User: The target is a phospholipase C/D domain-containing protein from Clostridium, possibly just one domain of it: MLMNTHILIAQNILRDVDVDFKISDKNFIYGNVKPDMVSKYKLKKHYLDESFDMIVNKIKKLASLSMYDFKKKFSVSRFSQELGVICHFICDFFCIPHSERWEFKHSMNKHVKYEKELASFAKTYTPSQDDFKIWGNMSVKFFLEEAHKLYRKRESYENDMQYAYFACRSIVKYISDCIARNTKAVYSEAIA

The starting design is a 64-residue minibinder: MRREEKIEDLKRELERLFRKIDKSGGGGSDELFKEAMKVAMELLDEIIEMSDDDSDRRRRRRRR

Predicted structure:
């Protein structure tokens, strides 16, 4: 997805997600933009395969935090940036050029053309909030894999936008729920 | 200014702004973040325009 599409989805997530802790809006948006603009995310042909595992590991890392970890060593600003990076790669995961690995074989021009048209569509599209029921006992990896299998059953700009929004919103809520649960566990041990 | 030179200037400016944001640990002013996003949007526009130029060049080659 182009940067302006990432920003639109990020803004929708900030508006719609109800979490127990404060997210820094500016740092979250910065995290959503940074991966496209820095050369360190310029990858070899295997980057897309490794980006899935990297993102799963980043999600697990943030989900292991408690509210007591939001002191000097892991600020709300840094957390918000990392959350933005996670959302950036999830959005690209649910975009046809990245999902179908339009790397060298489809040329950069086809990739850019698709993402320009998606960005134009995104300006007038509002993702649905109606189905927010996510998890049961699914792992992060299994959830993302199953969501991606369903995503691949259709090809449209609407499908890209809706699944990118759904997956990001689900993961942000999952991380929040994990942090709340971890905080309770730490508190219970401290007073026992 | 030529497109390639403008792209290089925008890249350097964006790297400078991102270094300031990273150095502050994300504690920079709202103005710094807004400026960084503005430069990033301008850089994106220039890169898209360069990609369109390359696409036109490939279409001309294919017609031979």
């Amino acid at each position: 997805m182009l940067m302006n599409t990432h920003i639109l989805i990020a803004q929708n997530i900030l508006r719609d997600v109800d979490v127990d802790f404060k997210i820094s809006d500016k740092n979250f948006i910065y995290g959503n933009v940074k991966p496209d603009m820095v050369s360190k995310y310029k990858l070899k042909k295997h980057y897309l395969d490794e980006s899935f595992d990297m993102i799963v590991n980043k999600i697990k890392k943030l989900a292991s935090l408690s509210m007591y970890d939001f002191k000097k060593k892991f600020s709300v600003s840094r957390f918000s940036q990392e959350l933005g990076v996670i959302c950036h790669f999830i959005c690209d995961f649910f975009c046809i050029p990245h999902s179908e690995r339009w790397e060298f074989k489809h040329s950069m021009n086809k990739h850019v053309k698709y993402e320009k048209e998606l960005a134009s569509f995104a300006k007038t599209y509002t993702p649905s909030q109606d189905d927010f029921k996510i998890w049961g006992n699914m792992s992060v990896k299994f959830f993302l894999e199953e969501a991606h299998k369903l995503y691949r059953k259709r090809e449209s700009y609407e499908n890209d936008m809706q699944y990118a929004y759904f997956a990001c919103r689900s993961i942000v809520k999952y991380i929040s729920d994990c942090i709340a649960r971890n905080t309770k566990a730490v508190y219970s041990e401290a007073i026992a | 200014m030529r497109r390639e030179e403008k792209i290089e200037d925008l890249k350097r400016e964006l790297e400078r702004l991102f270094r300031k944001i990273d150095k502050s640990g994300g504690g920079g002013s709202d103005e710094l973040f807004k400026e960084a996003m503005k430069v990033a949007m301008e850089l994106l526009d220039e890169i898209i325009e360069m990609s369109d130029d390359d696409s036109d060049r490939r279409r001309r080659r294919r017609r031979r």

Where does it sit?

Reply: Its two helices and their connecting loop lie against a mostly helical site, including target L2 to I7, K26 to M37 and M108 to K116. All structures and binding effects here are model predictions, so experiments might disagree.

User: Is it true that E15L with R62Y would leave binding unaffected?

Reply: No, predicted binding rises. Binder E15, in the first helix, has no stable contact, whereas leucine rests against target M37, plausibly a better partner for a nonpolar side chain. Binder loop position 62 stays unengaged. Neighbouring contacts also shift, and neither edit is tried alone, so credit is uncertain. Both enter the working design.

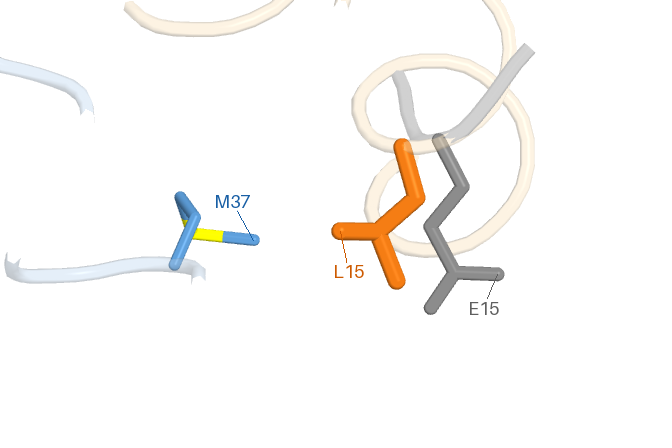
E15L beside target M37, with the old side chain gray, the new one orange and target residues blue. Dashes in these pictures mark polar contacts in a single prediction; only those that persist from model to model count as bonds in the text.

User: What's your best estimate of whether I21T with I48V strengthens, weakens or preserves binding?

Reply: Weakens it greatly, by this estimate. Binder I21 in the first helix lies against target Y30, and binder I48 in the second against target K116. The candidate cannot be placed reliably, so its contacts are unknown. Both replacements are smaller and may lose nonpolar contact.

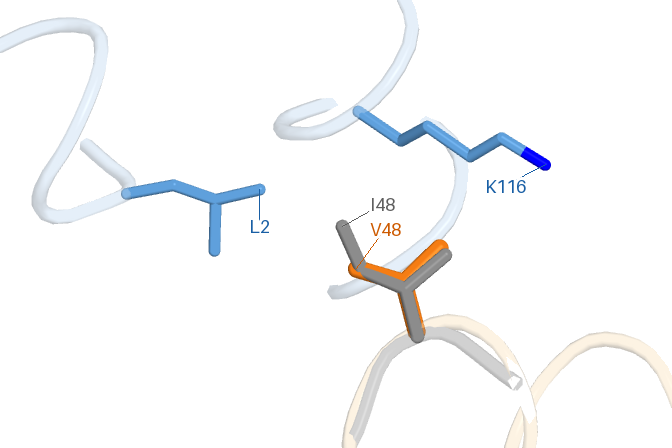
I48V, overlaid on the earlier pose, with target L2 and K116.

User: What's the binding outcome of F18W with G26A?

Reply: A large predicted reduction, with no dependable pose. Binder F18 contacts target Y30 and M37, and the backbone of binder loop residue G26 hydrogen-bonds to target N27. Tryptophan may be too bulky, or alanine may restrict a turn that needs glycine's flexibility.

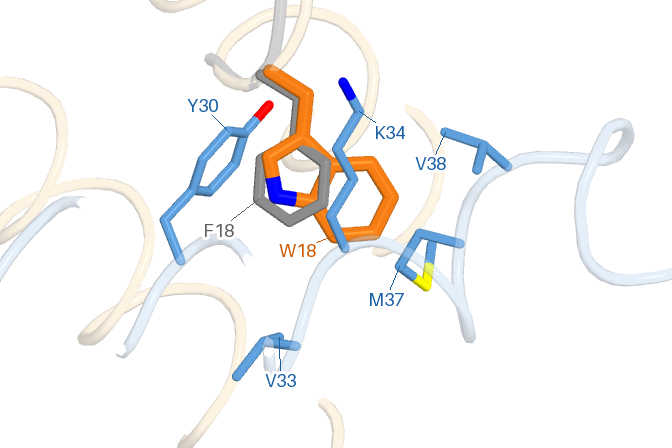
F18W, overlaid on the earlier pose, with target Y30, K34 and M37.

User: Characterise the binding outcome of A40V with M41I.

Reply: Severely impaired binding is predicted. In the binder's second helix, V40 presses against target M3, which alanine only grazes, but I41 loses methionine's contacts with target N4 and I7. Branched isoleucine may lack methionine's flexible reach, though valine could also contribute, since both replacements suit helices less well.

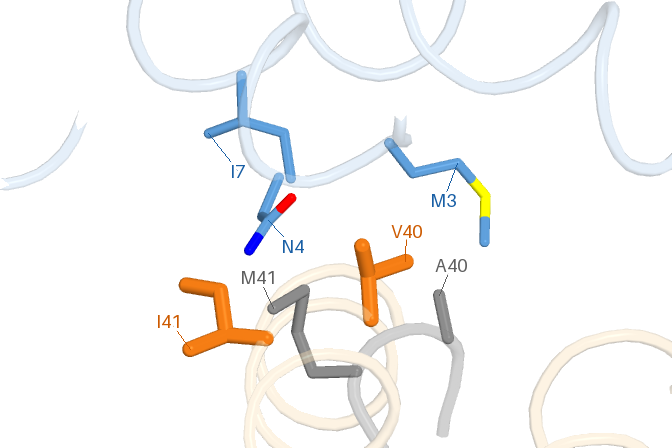
M41I and A40V with target M3, N4 and I7.

User: Would I21V with S55N leave binding unaffected?

Reply: No, predicted binding drops sharply, and the placement becomes uncertain. Binder I21 ordinarily rests on target Y30, while binder S55, in the second helix, just brushes target N109. Both candidates that shorten I21 fare badly, suggesting its full bulk matters, although each carries another edit.

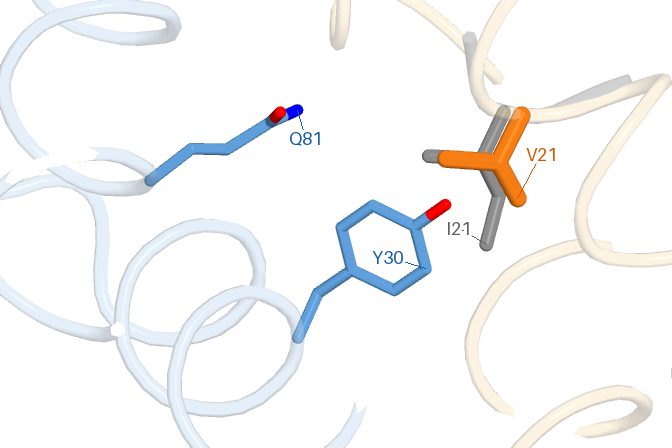
I21V with target Y30 and Q81.

User: Does S24T with S51F strengthen, weaken or preserve binding?

Reply: Strengthens it, by the model's estimate. Binder S51, in the second helix, touches only target V112, whereas phenylalanine spreads across target M108, N109 and V112. Binder position 24, in the first helix, has no lasting contact either way. Covering that largely nonpolar patch is the likelier explanation, though S51F isn't isolated. The working design takes both edits.

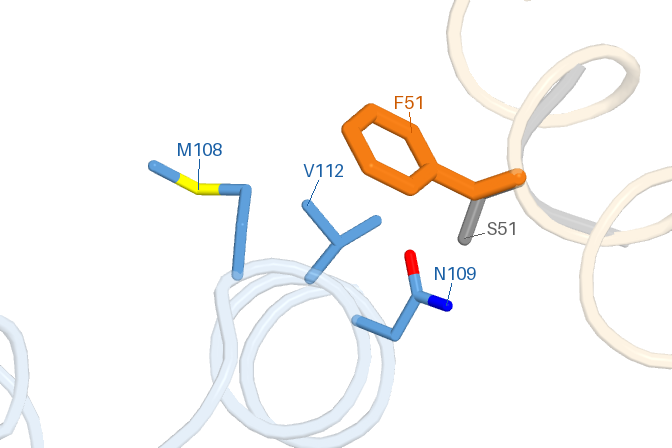
S51F with target M108, N109 and V112.

User: What's the outcome of D22Q?

Reply: A large reduction in predicted binding, leaving no trustworthy pose. Binder D22, in the first helix, hydrogen-bonds to target Y30 and forms a salt bridge with target K34. Glutamine can hydrogen-bond but is longer and neutral, so aspartate's charge, its geometry or both appear important.

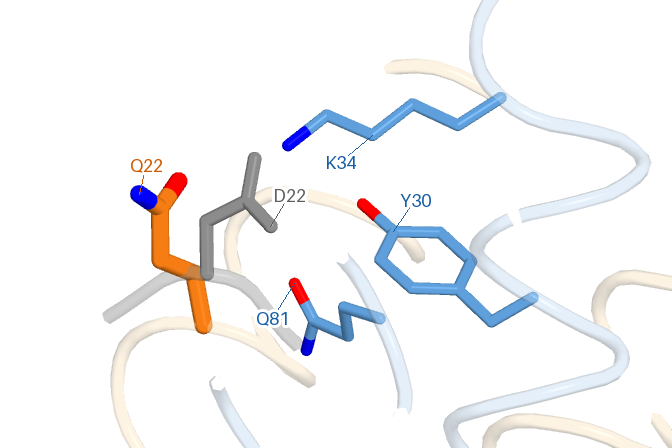
D22Q, overlaid on the earlier pose, with target Y30, K34 and Q81.

User: Characterise the outcome of F18V with L44Y.

Reply: Impaired binding, as modelled. Binder F18 lies across target Y30, K34 and M37, while valine only skims Y30 and M37. In the binder's second helix, Y44 trades leucine's contacts with target L2 and N4 for target M3 and D36. Other contacts rearrange, and binder D22 loses its hydrogen bond to target Y30. The new contacts apparently fail to offset the losses.

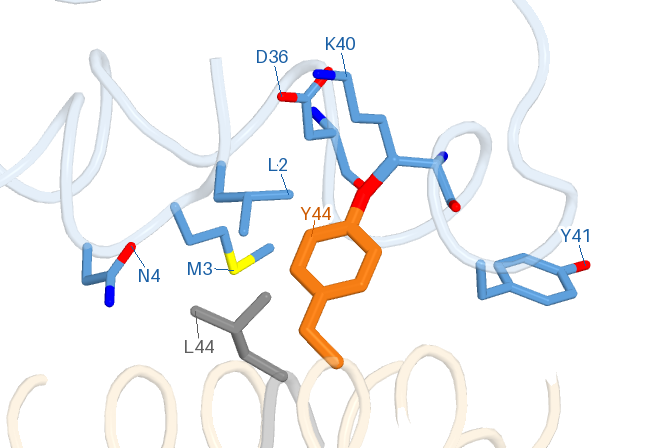
L44Y with target L2, M3, N4 and D36.

User: Is it true that G25H with F33L makes no difference?

Reply: No, computed binding falls steeply, and the model cannot settle on a placement. Binder loop residue G25 lightly touches target S75, S77, R78 and Q81, where histidine might crowd. Binder F33, in the second helix, sits against target K26, N27 and Y30, a surface leucine may cover less well. Either edit could be responsible.

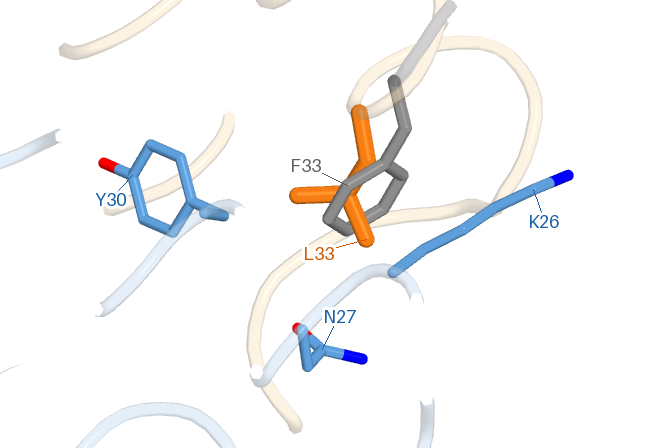
F33L with target K26, N27 and Y30.

User: What's your estimate for F33M with F51L?

Reply: Much weaker binding, by this estimate, with no reliable pose. The candidate removes the binder's rings from target K26, N27 and Y30 and from target M108, N109 and V112. Methionine and leucine remain hydrophobic, so flat shape or size may matter at one or both positions.

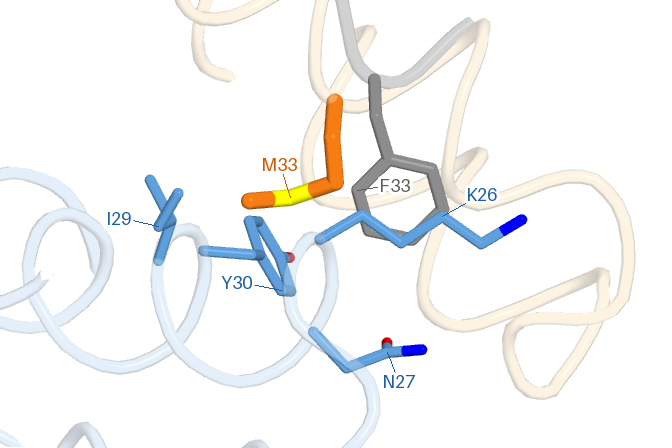
F33M, overlaid on the earlier pose, with target K26, N27, I29 and Y30.

User: What's the binding outcome of F33W?

Reply: A large predicted reduction, again without a clear placement. This lone edit keeps an aromatic side chain at binder position 33, but enlarges it. Taken with the leucine and methionine candidates, it suggests the space by target K26, N27 and Y30 closely fits phenylalanine.

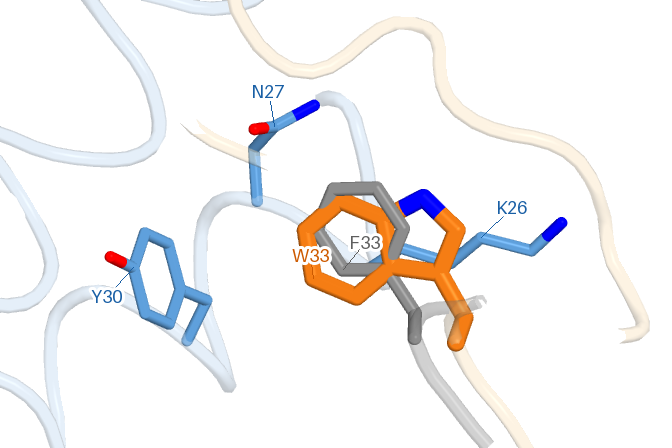
F33W with target K26, N27 and Y30.

User: Characterise the outcome of D30Y.

Reply: Greatly impaired binding is expected, and the pose is unresolved. Binder D30, early in the second helix, forms a salt bridge with target K26. Bulky, neutral tyrosine cannot supply that charge pairing, which probably helps anchor this end of the binder.

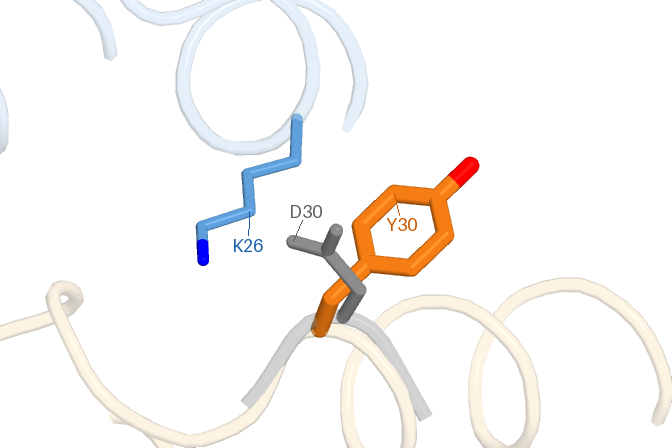
D30Y, overlaid on the earlier pose, with target K26.

User: Would L43Y leave binding unaffected?

Reply: No, predicted binding rises. Binder position 43, in the second helix, contacts target M37 both as leucine and as tyrosine, so the contacts alone don't explain the gain. Aromatic rings often pair well with methionine's sulfur, which may help. L43Y joins the working design.

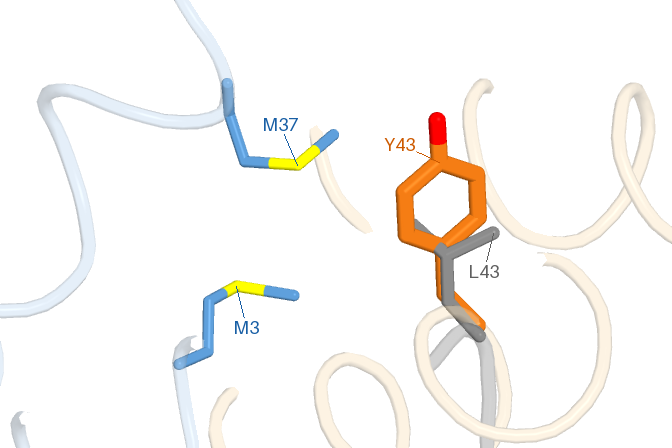
L43Y with target M3 and M37.

User: Does S55E with R57T strengthen, weaken or preserve binding?

Reply: Roughly preserves it, by this estimate. In the binder's second helix, position 55 only grazes target N109 before and after, and position 57 has no persistent contact. Both seem peripheral, and neither edit is kept.

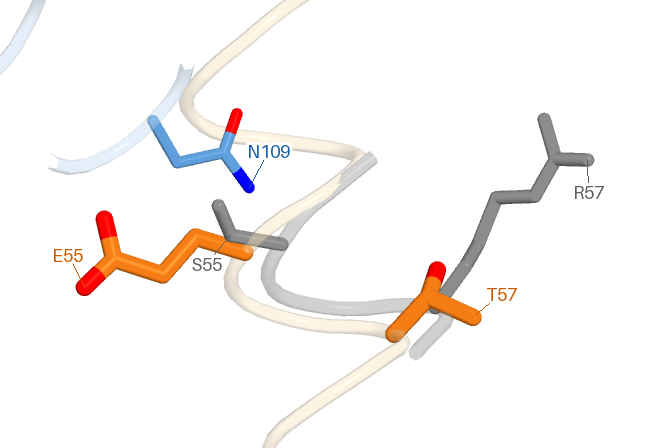
S55E and R57T with target N109.

User: What's the outcome of K11R with D56R?

Reply: No meaningful predicted shift. Binder position 11, in the first helix, stays positive and still just brushes target M37. Binder position 56, in the second, reverses charge but has no regular target partner either way. The working design stays as it is.

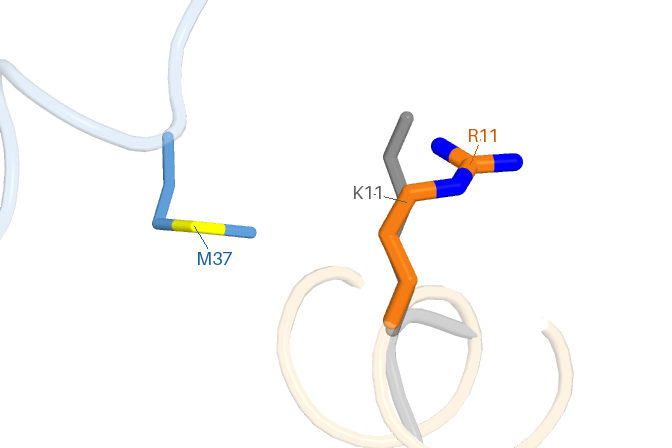
K11R with target M37.

User: Characterise the outcome of F18I.

Reply: Impaired binding, in the prediction. At binder position 18, isoleucine keeps the contact with target M37 but loses those with target Y30 and K34, including a backbone hydrogen bond to Y30. Binder D22 also loses its hydrogen bond to target Y30, and binder Y43 leaves target M37. As with valine, a smaller branched residue seems unable to span this patch.

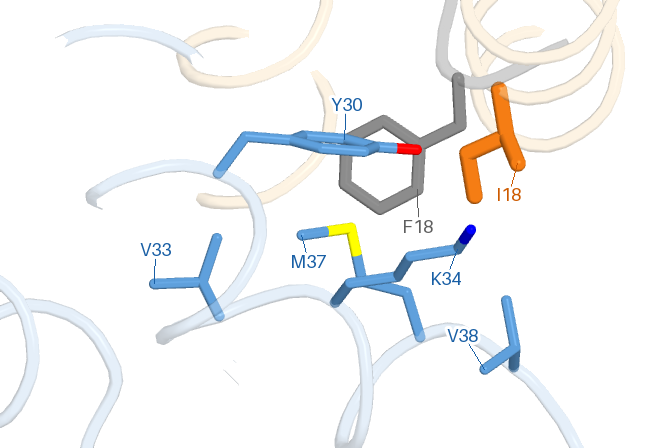
F18I with target Y30, K34 and M37.

User: Is it true that S55E alone would leave binding unaffected?

Reply: Yes, essentially unaffected in the prediction. Like serine, glutamate at binder position 55 makes only glancing contact with target N109, so the added charge apparently finds little to engage. It isn't kept.

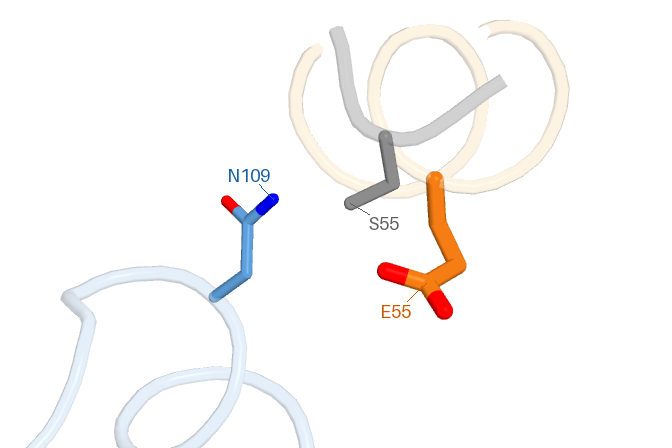
S55E with target N109.

User: Which design comes out best overall?

Reply: The one carrying E15L, S24T, L43Y, S51F and R62Y. Its predicted binding is far better than the start's, and its interface is modelled with confidence, although the contact between binder L15 and target M37 doesn't persist.

Its sequence is: MRREEKIEDLKRELLRLFRKIDKTGGGGSDELFKEAMKVAMEYLDEIIEMFDDDSDRRRRRYRR

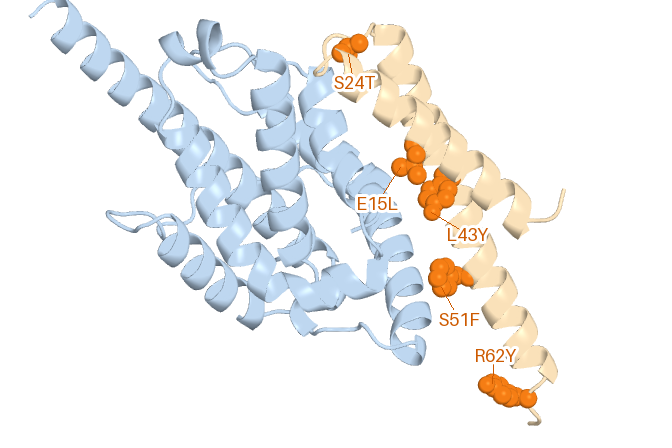
The whole final complex, with the target pale blue, the binder pale orange and side chains that differ from the start as orange spheres.

User: What does this target want from a binder?

Reply: The predictions favor close-fitting nonpolar side chains supported by acidic anchors. Around target Y30, that means phenylalanine at binder positions 18 and 33, with aspartate at binder 22 and 30 pairing with target K34 and K26. Tyrosine is preferred to leucine at binder 43, against target M37.

Paired edits give less certain support for binder I21 against target Y30, M41 and L44 against the target's N-terminal residues, I48 beside target K116, F51 over target M108 and V112, and small, flexible glycines in the loop. Binder L14 also contacts target M37, and binder D52 pairs with target K116, but neither is varied.

The predictions argue against replacing the anchoring aspartates with neutral residues, shrinking F18 or enlarging F33: even a chemically similar replacement can be costly there. Peripheral binder positions 11 and 55 to 57 seem more tolerant, but the edits tried there bring no predicted gain.